User: How does this antibody Fv sit on its target, the iron-sulfur cluster assembly protein CyaY from Photobacterium profundum?

Target: MMNDTEFHKLVDHALMIIEEGIDESGADIESETTGNVLTLEFENRSQIVINRQEPLHELWLASKSGGYHFKYNNGEWHCTRSGEEFFALVKRECSVHAGETVDWS

Starting design: VH: QVQLQESGPGLVKPSQTLSLTCSFSGFSLSTPGVGMGWIRQPSGKGLEWLAHITWDGDILYNPSLKSRLTISKDTSKNQVSLKITSVTAADTAVYFCARLLGSTESFDSWGQGTLVTVSS VL: DIQMTQSTSSLSASVGDRVTITCRASQSIYLLLNWYQQKPGKAVKLLIYWADTLESGVPSRFSGSGSGTDYTLTISSLQQEDFATYFCQQGLSDSATFGQGTKLEIK

Predicted starting complex, target first:
């Protein structure tokens, strides 16, 4: 079972991947990490909020288009409702909010 | 149509255990993304969240009350239960159950509440 | 702990008035703010989630706004059925917290 320190390290790594991926993509997305929360702000002023919930070891993504909860298993974060992989979902939501394809390697 | 109804003892003596049941219809607690929570309101005061339980069995308690709370579910009976041990007058309140939606992070449907009075 | 404060506990207004109720969080909550309406003897109703999105069936005279720590609920033309207590609640943390409530009274 993952402890709180491991949980935070895994989340910090995931958030770093998003920030670096957004930079690589060249999309006009403003990212900011304050405390444990990463916010993404788009040209249309919409936001994606990526947060963590320590008691349940969950990664959260929220926007006006929906809220998503993720658990870590076998090296990946997967949505508790749909099973969708976290980074795939982030790219899809960013593309919707940006109005253009947002992708990275 | 979604309906929730709380049932409880009405009157409980100090130091005893308060037991509450929420019976619901119009949805299933096996549906992904759905949870059930308990919220209470002392007379003339605000709302205090107590606990919730999700479709996949995750449980979270209000940290200030965690040692006294137990939430459980019976998905086949469409019921969620809450127990509060070692009650005092401070536990006198109207108790609500409410459906929690993970998609909106909100309590979208509530019962009418049941009054519990802690008195000797 | 995210504390939610509604500084006004009671507000008097007349039918037809524009009414504004405020809510302040102890830290930024990133638009994860919900509004509820409570009438005596009735189930609590969700009015607004994600700061400004109306729940289905809620009249369009209700609206929400805000950002950061400061949020408002507005009723553009008060109706008699709007006499109630209004609560805000933050959805950023799993440990939900509510404001103390603002009771709207018809004068």
């Amino acid at each position: 079972m993952m402890n709180d320190t491991e949980f935070h390290k895994l989340v910090d790594h995931a958030l770093m991947i998003i920030e670096e991926g957004i930079d690589e993509s060249g999309a006009d997305i403003e990212s900011e990490t304050t405390g444990n929360v990463l916010t993404l702000e788009f040209e249309n002023r919409s936001q994606i909020v990526i947060n963590r919930q320590e008691p349940l070891h969950e990664l959260w993504l929220a926007s006006k288009s929906g809220g998503y909860h993720f658990k870590y298993n076998n090296g990946e974060w997967h949505c508790t409702r749909s099973g969708e992989e976290f980074f795939a979902l982030v790219k899809r939501e960013c593309s919707v909010h940006a109005g253009e394809t947002v992708d990275w390697s | 149509q979604v309906q929730l109804q709380e049932s409880g003892p009405g009157l409980v003596k100090p130091s005893q255990t308060l037991s509450l049941t929420c019976s619901f219809s119009g949805f299933s607690l096996s549906t992904p993304g759905v949870g059930m929570g308990w919220i209470r309101q002392p007379s003339g005061k605000g709302l205090e969240w107590l606990a919730h339980i999700t479709w996949d069995g995750d449980i979270l308690y209000n940290p200030s009350l965690k040692s006294r709370l137990t939430i459980s579910k019976d998905t086949s009976k469409n019921q969620v239960s809450l127990k509060i041990t070692s009650v005092t007058a401070a536990d006198t309140a109207v108790y609500f159950c409410a459906r929690l939606l993970g998609s909106t992070e909100s309590f979208d449907s509530w019962g009418q509440g049941t009054l519990v009075t802690v008195s000797s | 702990d995210i504390q939610m404060t509604q500084s006004t506990s009671s507000l008097s207004a007349s039918v037809g008035d524009r009414v504004t109720i405020t809510c302040r969080a102890s830290q930024s909550i990133y638009l994860l703010l919900n509004w509820y309406q409570q009438k005596p003897g009735k189930a609590v109703k969700l009015l607004i989630y994600w700061a400004d999105t109306l729940e289905s069936g809620v009249p369009s005279r209700f609206s929400g706004s805000g950002s950061g720590t400061d949020y408002t609920l507005t009723i553009s033309s008060l109706q008699q059925e709007d006499f109630a207590t209004y609560f805000c609640q933050q959805g950023l943390s799993d440990s939900a917290t509510f404001g103390q409530g603002t009771k709207l009274e018809i004068k």

Expert: All structures and binding outcomes here are computed, not measured. Numbering is sequential along each chain; binder residues are marked heavy or light, and the rest are the target's.

Light Tyr30 lies across the strand residues Val37, Thr39 and Val49. Light Trp50 covers Ala62 through Lys64, and the backbone of light Leu92 hydrogen-bonds to Asn51 and Gln53. Heavy Glu105 meets Trp60 and His69, while heavy Trp55 and heavy Pro32 rest on Thr80 and Arg81. Salt bridges join heavy Asp58 to Lys71 and light Asp52 to Lys64.

User: Light Thr53 grazes Lys64, and light Ser93 grazes Gln53 and Trp60. How's binding affected by light Thr53→Gln/Ser93→His?

Expert: Very negatively, in the prediction. Light Gln53 finds no steady partner, and light His93 only brushes the target's Gln53. Lys64 loses its salt bridge and its packing with light Trp50, which may explain the drop.

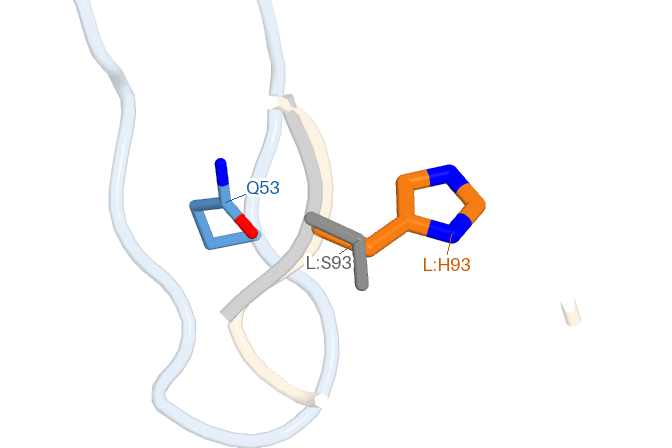
Light Ser93→His beside target Gln53, with the old side chain gray, the new one orange and the target blue. Here and below, any dashes link polar atoms that lie close in one sampled model; the description keeps to bonds found in a majority of the models.

User: Heavy Trp55 rests on Thr80, and heavy Leu60 on Pro55. Categorise heavy Trp55→Tyr/Leu60→Tyr: affinity-enhancing, affinity-reducing or affinity-neutral.

Expert: Strongly affinity-reducing, as modelled. The complex has no reliable pose, so contacts cannot explain why.

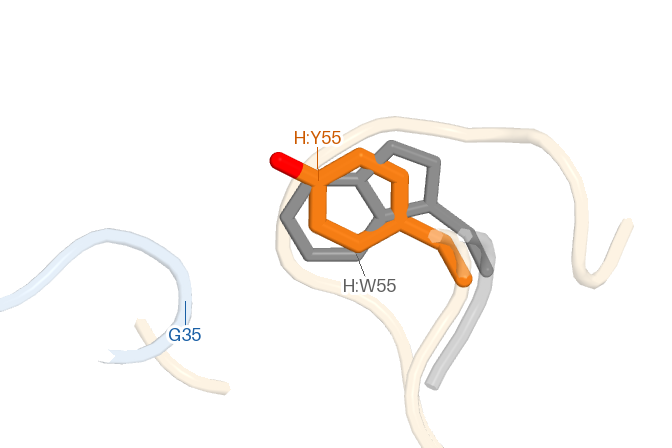
Heavy Trp55→Tyr with target Gly35, the old binder overlaid on the new pose.

User: Light Trp50 covers Ala62 through Lys64, and light Asp94 touches Gln53 and Trp60. Could light Trp50→Glu/Asp94→Met cost the binder some grip?

Expert: Yes, the predicted grip loosens greatly, and the binder's placement becomes uncertain. Losing a broad aromatic face is a plausible cause, but this step doesn't separate the edits.

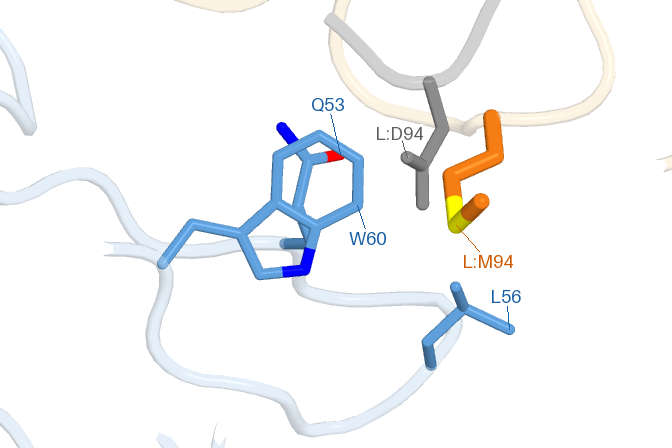
Light Asp94→Met with target Gln53, Leu56 and Trp60.

User: Heavy Ser103 bonds to Gly67, backbone to backbone, and light Gly91 skims Trp60. How would heavy Ser103→Phe/light Gly91→Leu change the interaction?

Expert: It likely wouldn't change the computed strength. Heavy Phe103 keeps the bond and adds packing against Ser65 and Gly66, while light Leu91 still only skims Trp60. Light Leu92 loses its packing with Asn51, perhaps offsetting any benefit.

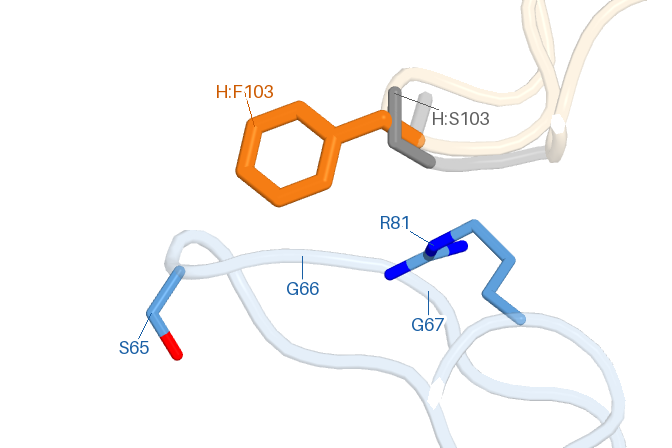
Heavy Ser103→Phe with target Ser65, Gly66, Gly67 and Arg81.

User: Heavy Asp58 touches Leu56 and pairs with Lys71 near Glu58; light Leu31 brushes Gln47. Label heavy Asp58→Asn/light Leu31→Asp as gain, loss or neutral.

Expert: A predicted loss. Heavy Asn58 keeps Leu56 and hydrogen-bonds to Glu58 but gives up the salt bridge. Light Asp31 still only brushes Gln47. Either the missing charge pair or the new unpartnered acid could be responsible.

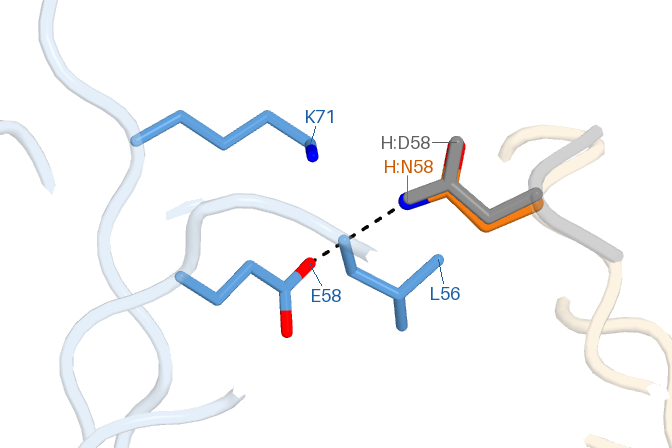
Heavy Asp58→Asn with target Leu56, Glu58 and Lys71.

User: Light Asp94 sits against Gln53 and Trp60, close to Glu58. Tell me if light Asp94→Ile compromises binding.

Expert: It doesn't; predicted binding strengthens, making this the best design so far. Light Ile94 keeps that packing and the backbone bond to Gln53, and also reaches Leu56. It probably helps by removing repulsion from Glu58 while placing a hydrophobic branch among nonpolar neighbours.

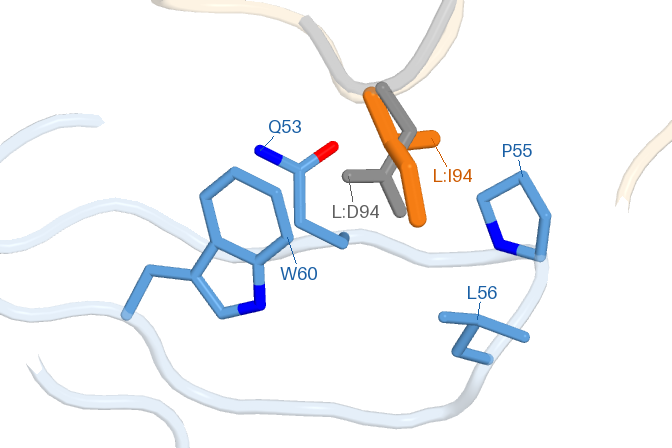
Light Asp94→Ile with target Gln53, Pro55, Leu56 and Trp60.

User: With light Ile94 carried forward, how's binding affected by light Thr53→Trp, where the threonine hardly reaches Lys64?

Expert: Negatively, by the prediction. Light Trp53 does lie against Lys64, so the contacts don't explain the decline. Added contact need not mean a better design.

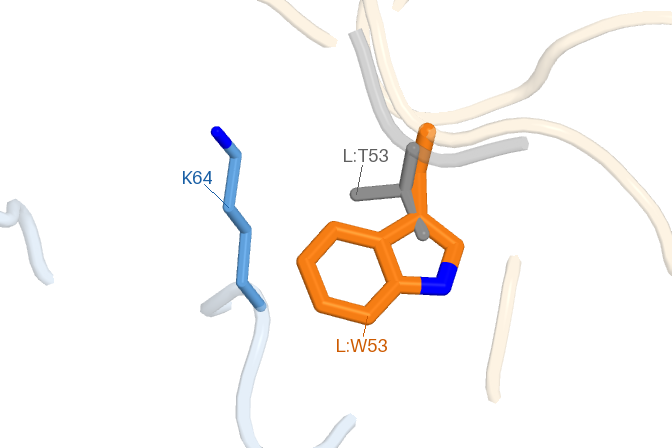
Light Thr53→Trp with target Lys64.

User: Heavy Leu60 touches Pro55, and heavy Gly102 grazes Gly67, His69 and Arg81. Is heavy Leu60→Val/Gly102→Asp affinity-enhancing, reducing or neutral?

Expert: Affinity-neutral as computed, so neither edit is kept. Heavy Asp102 engages His69 and forms a salt bridge with Arg81. Heavy Val60 touches Leu56 instead of Pro55, and light Ile94 loses Trp60, so gains and losses may cancel.

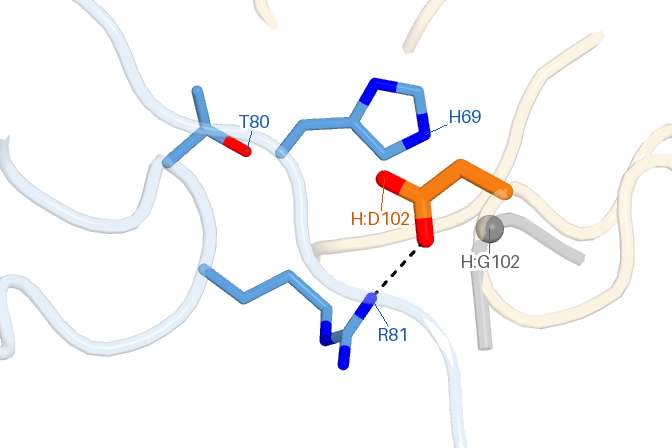
Heavy Gly102→Asp with target His69, Thr80 and Arg81.

User: Light Tyr30 covers Val37, Thr39 and Val49, and light Thr53 grazes Lys64. Could light Tyr30→Phe/Thr53→Ser cost some grip?

Expert: No, the expected grip stays about as before, and the best design so far stands. Light Phe30 covers the same patch plus Thr34, and light Ser53 still grazes Lys64. The ring at light 30 seems to matter more than its hydroxyl.

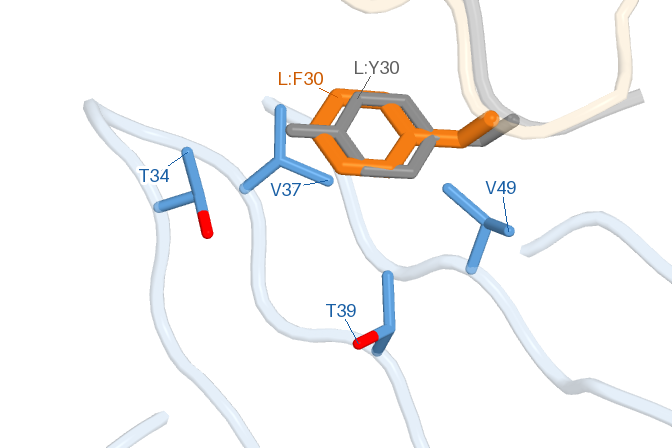
Light Tyr30→Phe with target Thr34, Val37, Thr39 and Val49.

User: Heavy Ser103 has its backbone bond to Gly67. How would heavy Ser103→Arg change the interaction?

Expert: It is predicted to weaken it. Heavy Arg103 bonds to the Lys64 backbone and touches Gly66, but the Gly67 bond disappears, as does the bond from heavy Glu105 to His69. In this setting, the long side chain may pull the loop out of position.

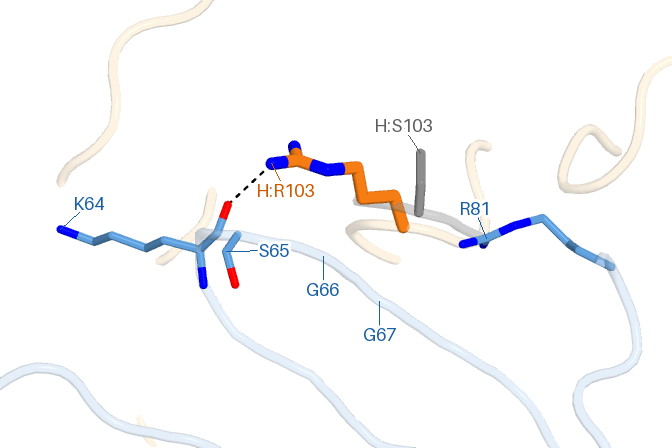
Heavy Ser103→Arg with target Lys64 through Gly67, and Arg81.

User: Heavy Leu60 rests on Pro55, and light Asp52 pairs with Lys64. Label heavy Leu60→Ser/light Asp52→Tyr as gain, loss or neutral.

Expert: A large predicted loss, with no trustworthy pose to inspect. Removing a hydrophobic contact and a charge pair together may be too much, though their shares are unknown.

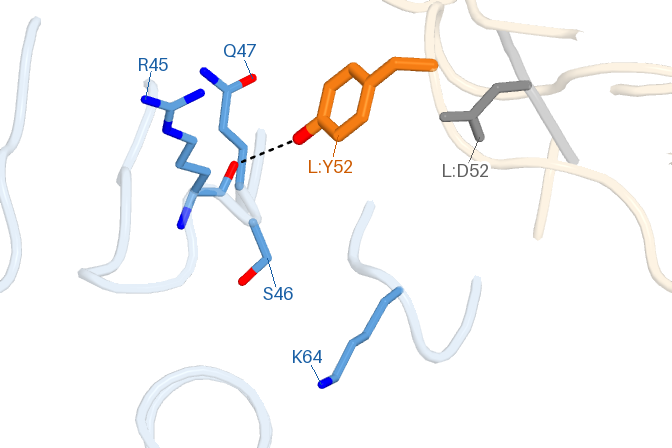
Light Asp52→Tyr with target Arg45, Ser46, Gln47 and Lys64.

User: Light Leu31 and light Gly91 make only glancing contact with Gln47 and Trp60, respectively. Tell me if light Leu31→Phe/Gly91→Ala compromises binding.

Expert: It doesn't; modelled binding strengthens slightly, and both edits are kept. Light Phe31 reaches Val49 and Ala62, while light Ala91 still only skims Trp60. Light Trp50 gains contact with Trp60 as light Ile94 loses it. Better coverage of the nonpolar strand surface may help, though neither edit is tested alone.

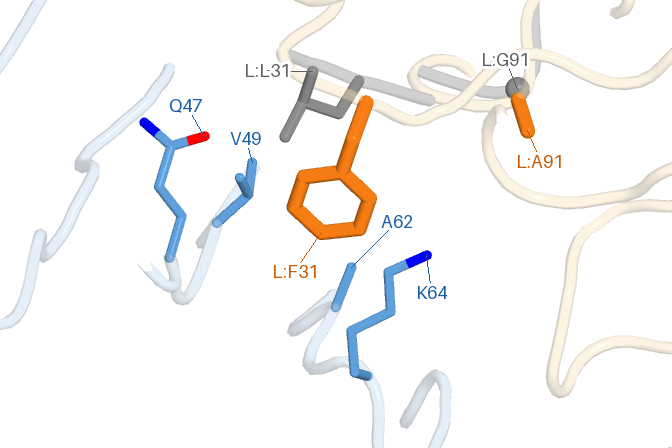
Light Leu31→Phe/Gly91→Ala with target Gln47, Val49, Ala62 and Lys64.

User: Heavy Glu105 touches Trp60 and bonds to His69. Light Leu92 now touches Val37 and Asn51, alongside its backbone bonds. How's binding affected by heavy Glu105→Leu/light Leu92→Lys?

Expert: Negatively, as modelled. Heavy Leu105 keeps Trp60 but loses the His69 bond, and light Lys92 keeps its backbone bonds but leaves Val37. Heavy Ser103 also lets go of Gly67. Both the lost hydrogen bonds and the lost packing could contribute.

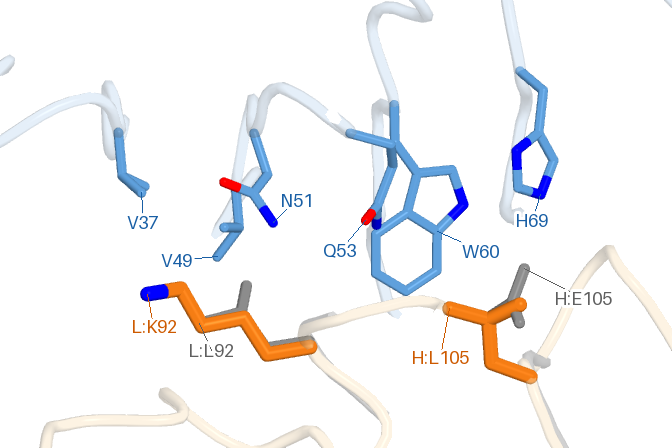
Heavy Glu105→Leu/light Leu92→Lys with target Val37, Asn51, Gln53, Trp60 and His69.

User: The backbones of heavy Gly102 and heavy Ser103 currently bond to His69 and Gly67. Categorise heavy Gly102→Asp/Ser103→Arg by its effect on affinity.

Expert: Slightly affinity-enhancing in the prediction, giving a new best design so far. Heavy Asp102 lies against His69 and pairs with Arg81. Heavy Arg103 keeps the Gly67 bond despite sitting near the like-charged Arg81, although light Asp52 loses its salt bridge. Arginine alone fares worse, so the neighbouring acid may balance its charge and steady the loop, but the light chain also differs between those steps.

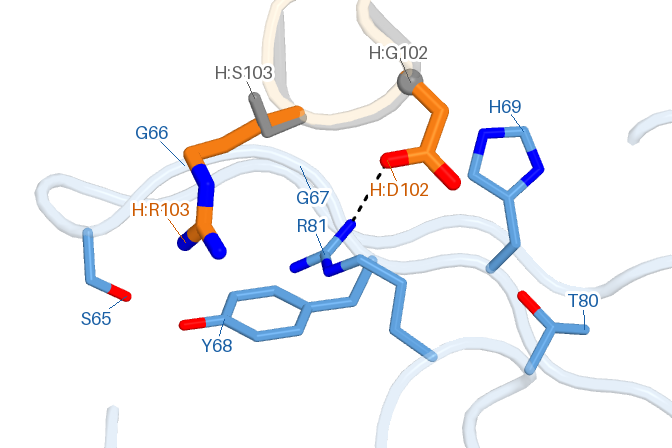
Heavy Gly102→Asp/Ser103→Arg with target Ser65 through His69, Thr80 and Arg81.

User: Heavy Asp58 touches Leu56 and pairs with Lys71, and heavy Arg103 bonds to Gly67. Could heavy Asp58→Tyr/Arg103→His cost some grip?

Expert: Yes, the predicted grip loosens. Heavy His103 keeps the backbone bond, but heavy Tyr58 merely leans on Lys71, and light Ile94 loses its bond to Gln53. The missing salt bridge is again a suspect, though not an isolated one.

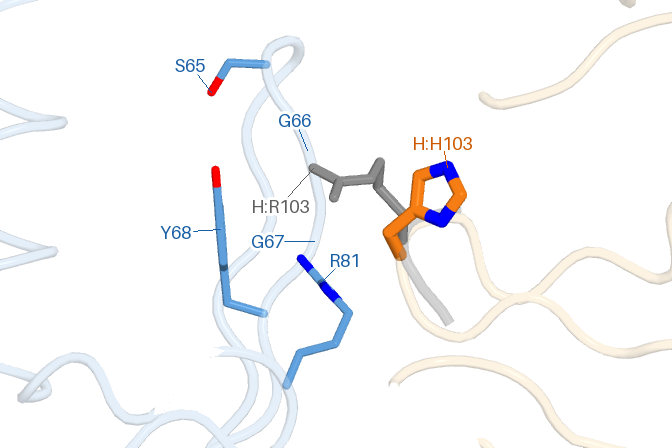
Heavy Arg103→His with target Ser65 through Tyr68, and Arg81.

User: Which design comes out best?

Expert: The one carrying heavy Gly102→Asp/Ser103→Arg and light Leu31→Phe/Gly91→Ala/Asp94→Ile. It is predicted to bind far better than the start, with a confidently modelled interface.

Best design: VH: QVQLQESGPGLVKPSQTLSLTCSFSGFSLSTPGVGMGWIRQPSGKGLEWLAHITWDGDILYNPSLKSRLTISKDTSKNQVSLKITSVTAADTAVYFCARLLDRTESFDSWGQGTLVTVSS VL: DIQMTQSTSSLSASVGDRVTITCRASQSIYFLLNWYQQKPGKAVKLLIYWADTLESGVPSRFSGSGSGTDYTLTISSLQQEDFATYFCQQALSISATFGQGTKLEIK

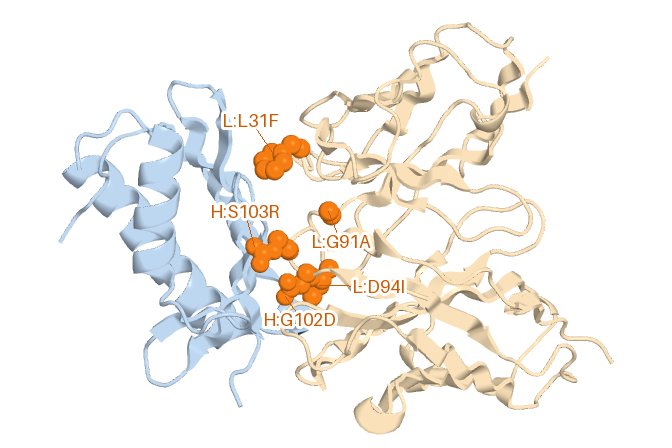
The whole final complex, with the target pale blue, the binder pale orange and side chains that differ from the start as orange spheres.

User: What does this target want from a binder?

Expert: The predictions favor a branched hydrophobic residue at light 94, beside Leu56, the only improvement traced to a single edit. They also favor aromatics at light 30, 31 and 50 over the surface around Val49 and Ala62, and backbone bonds from light 92 and 94 to Gln53 and from heavy 103 to Gly67.

Paired edits suggest acids at heavy 58, 102 and 105, facing Lys71, Arg81 and His69, with arginine at heavy 103 favored only alongside heavy Asp102. They also support keeping heavy Trp55, light Asp52, light Leu92 and an aliphatic residue at heavy 60. The predictions argue against an acid at light 94 near Glu58, bulk at light 53, and trading established hydrogen bonds or salt bridges for packing alone.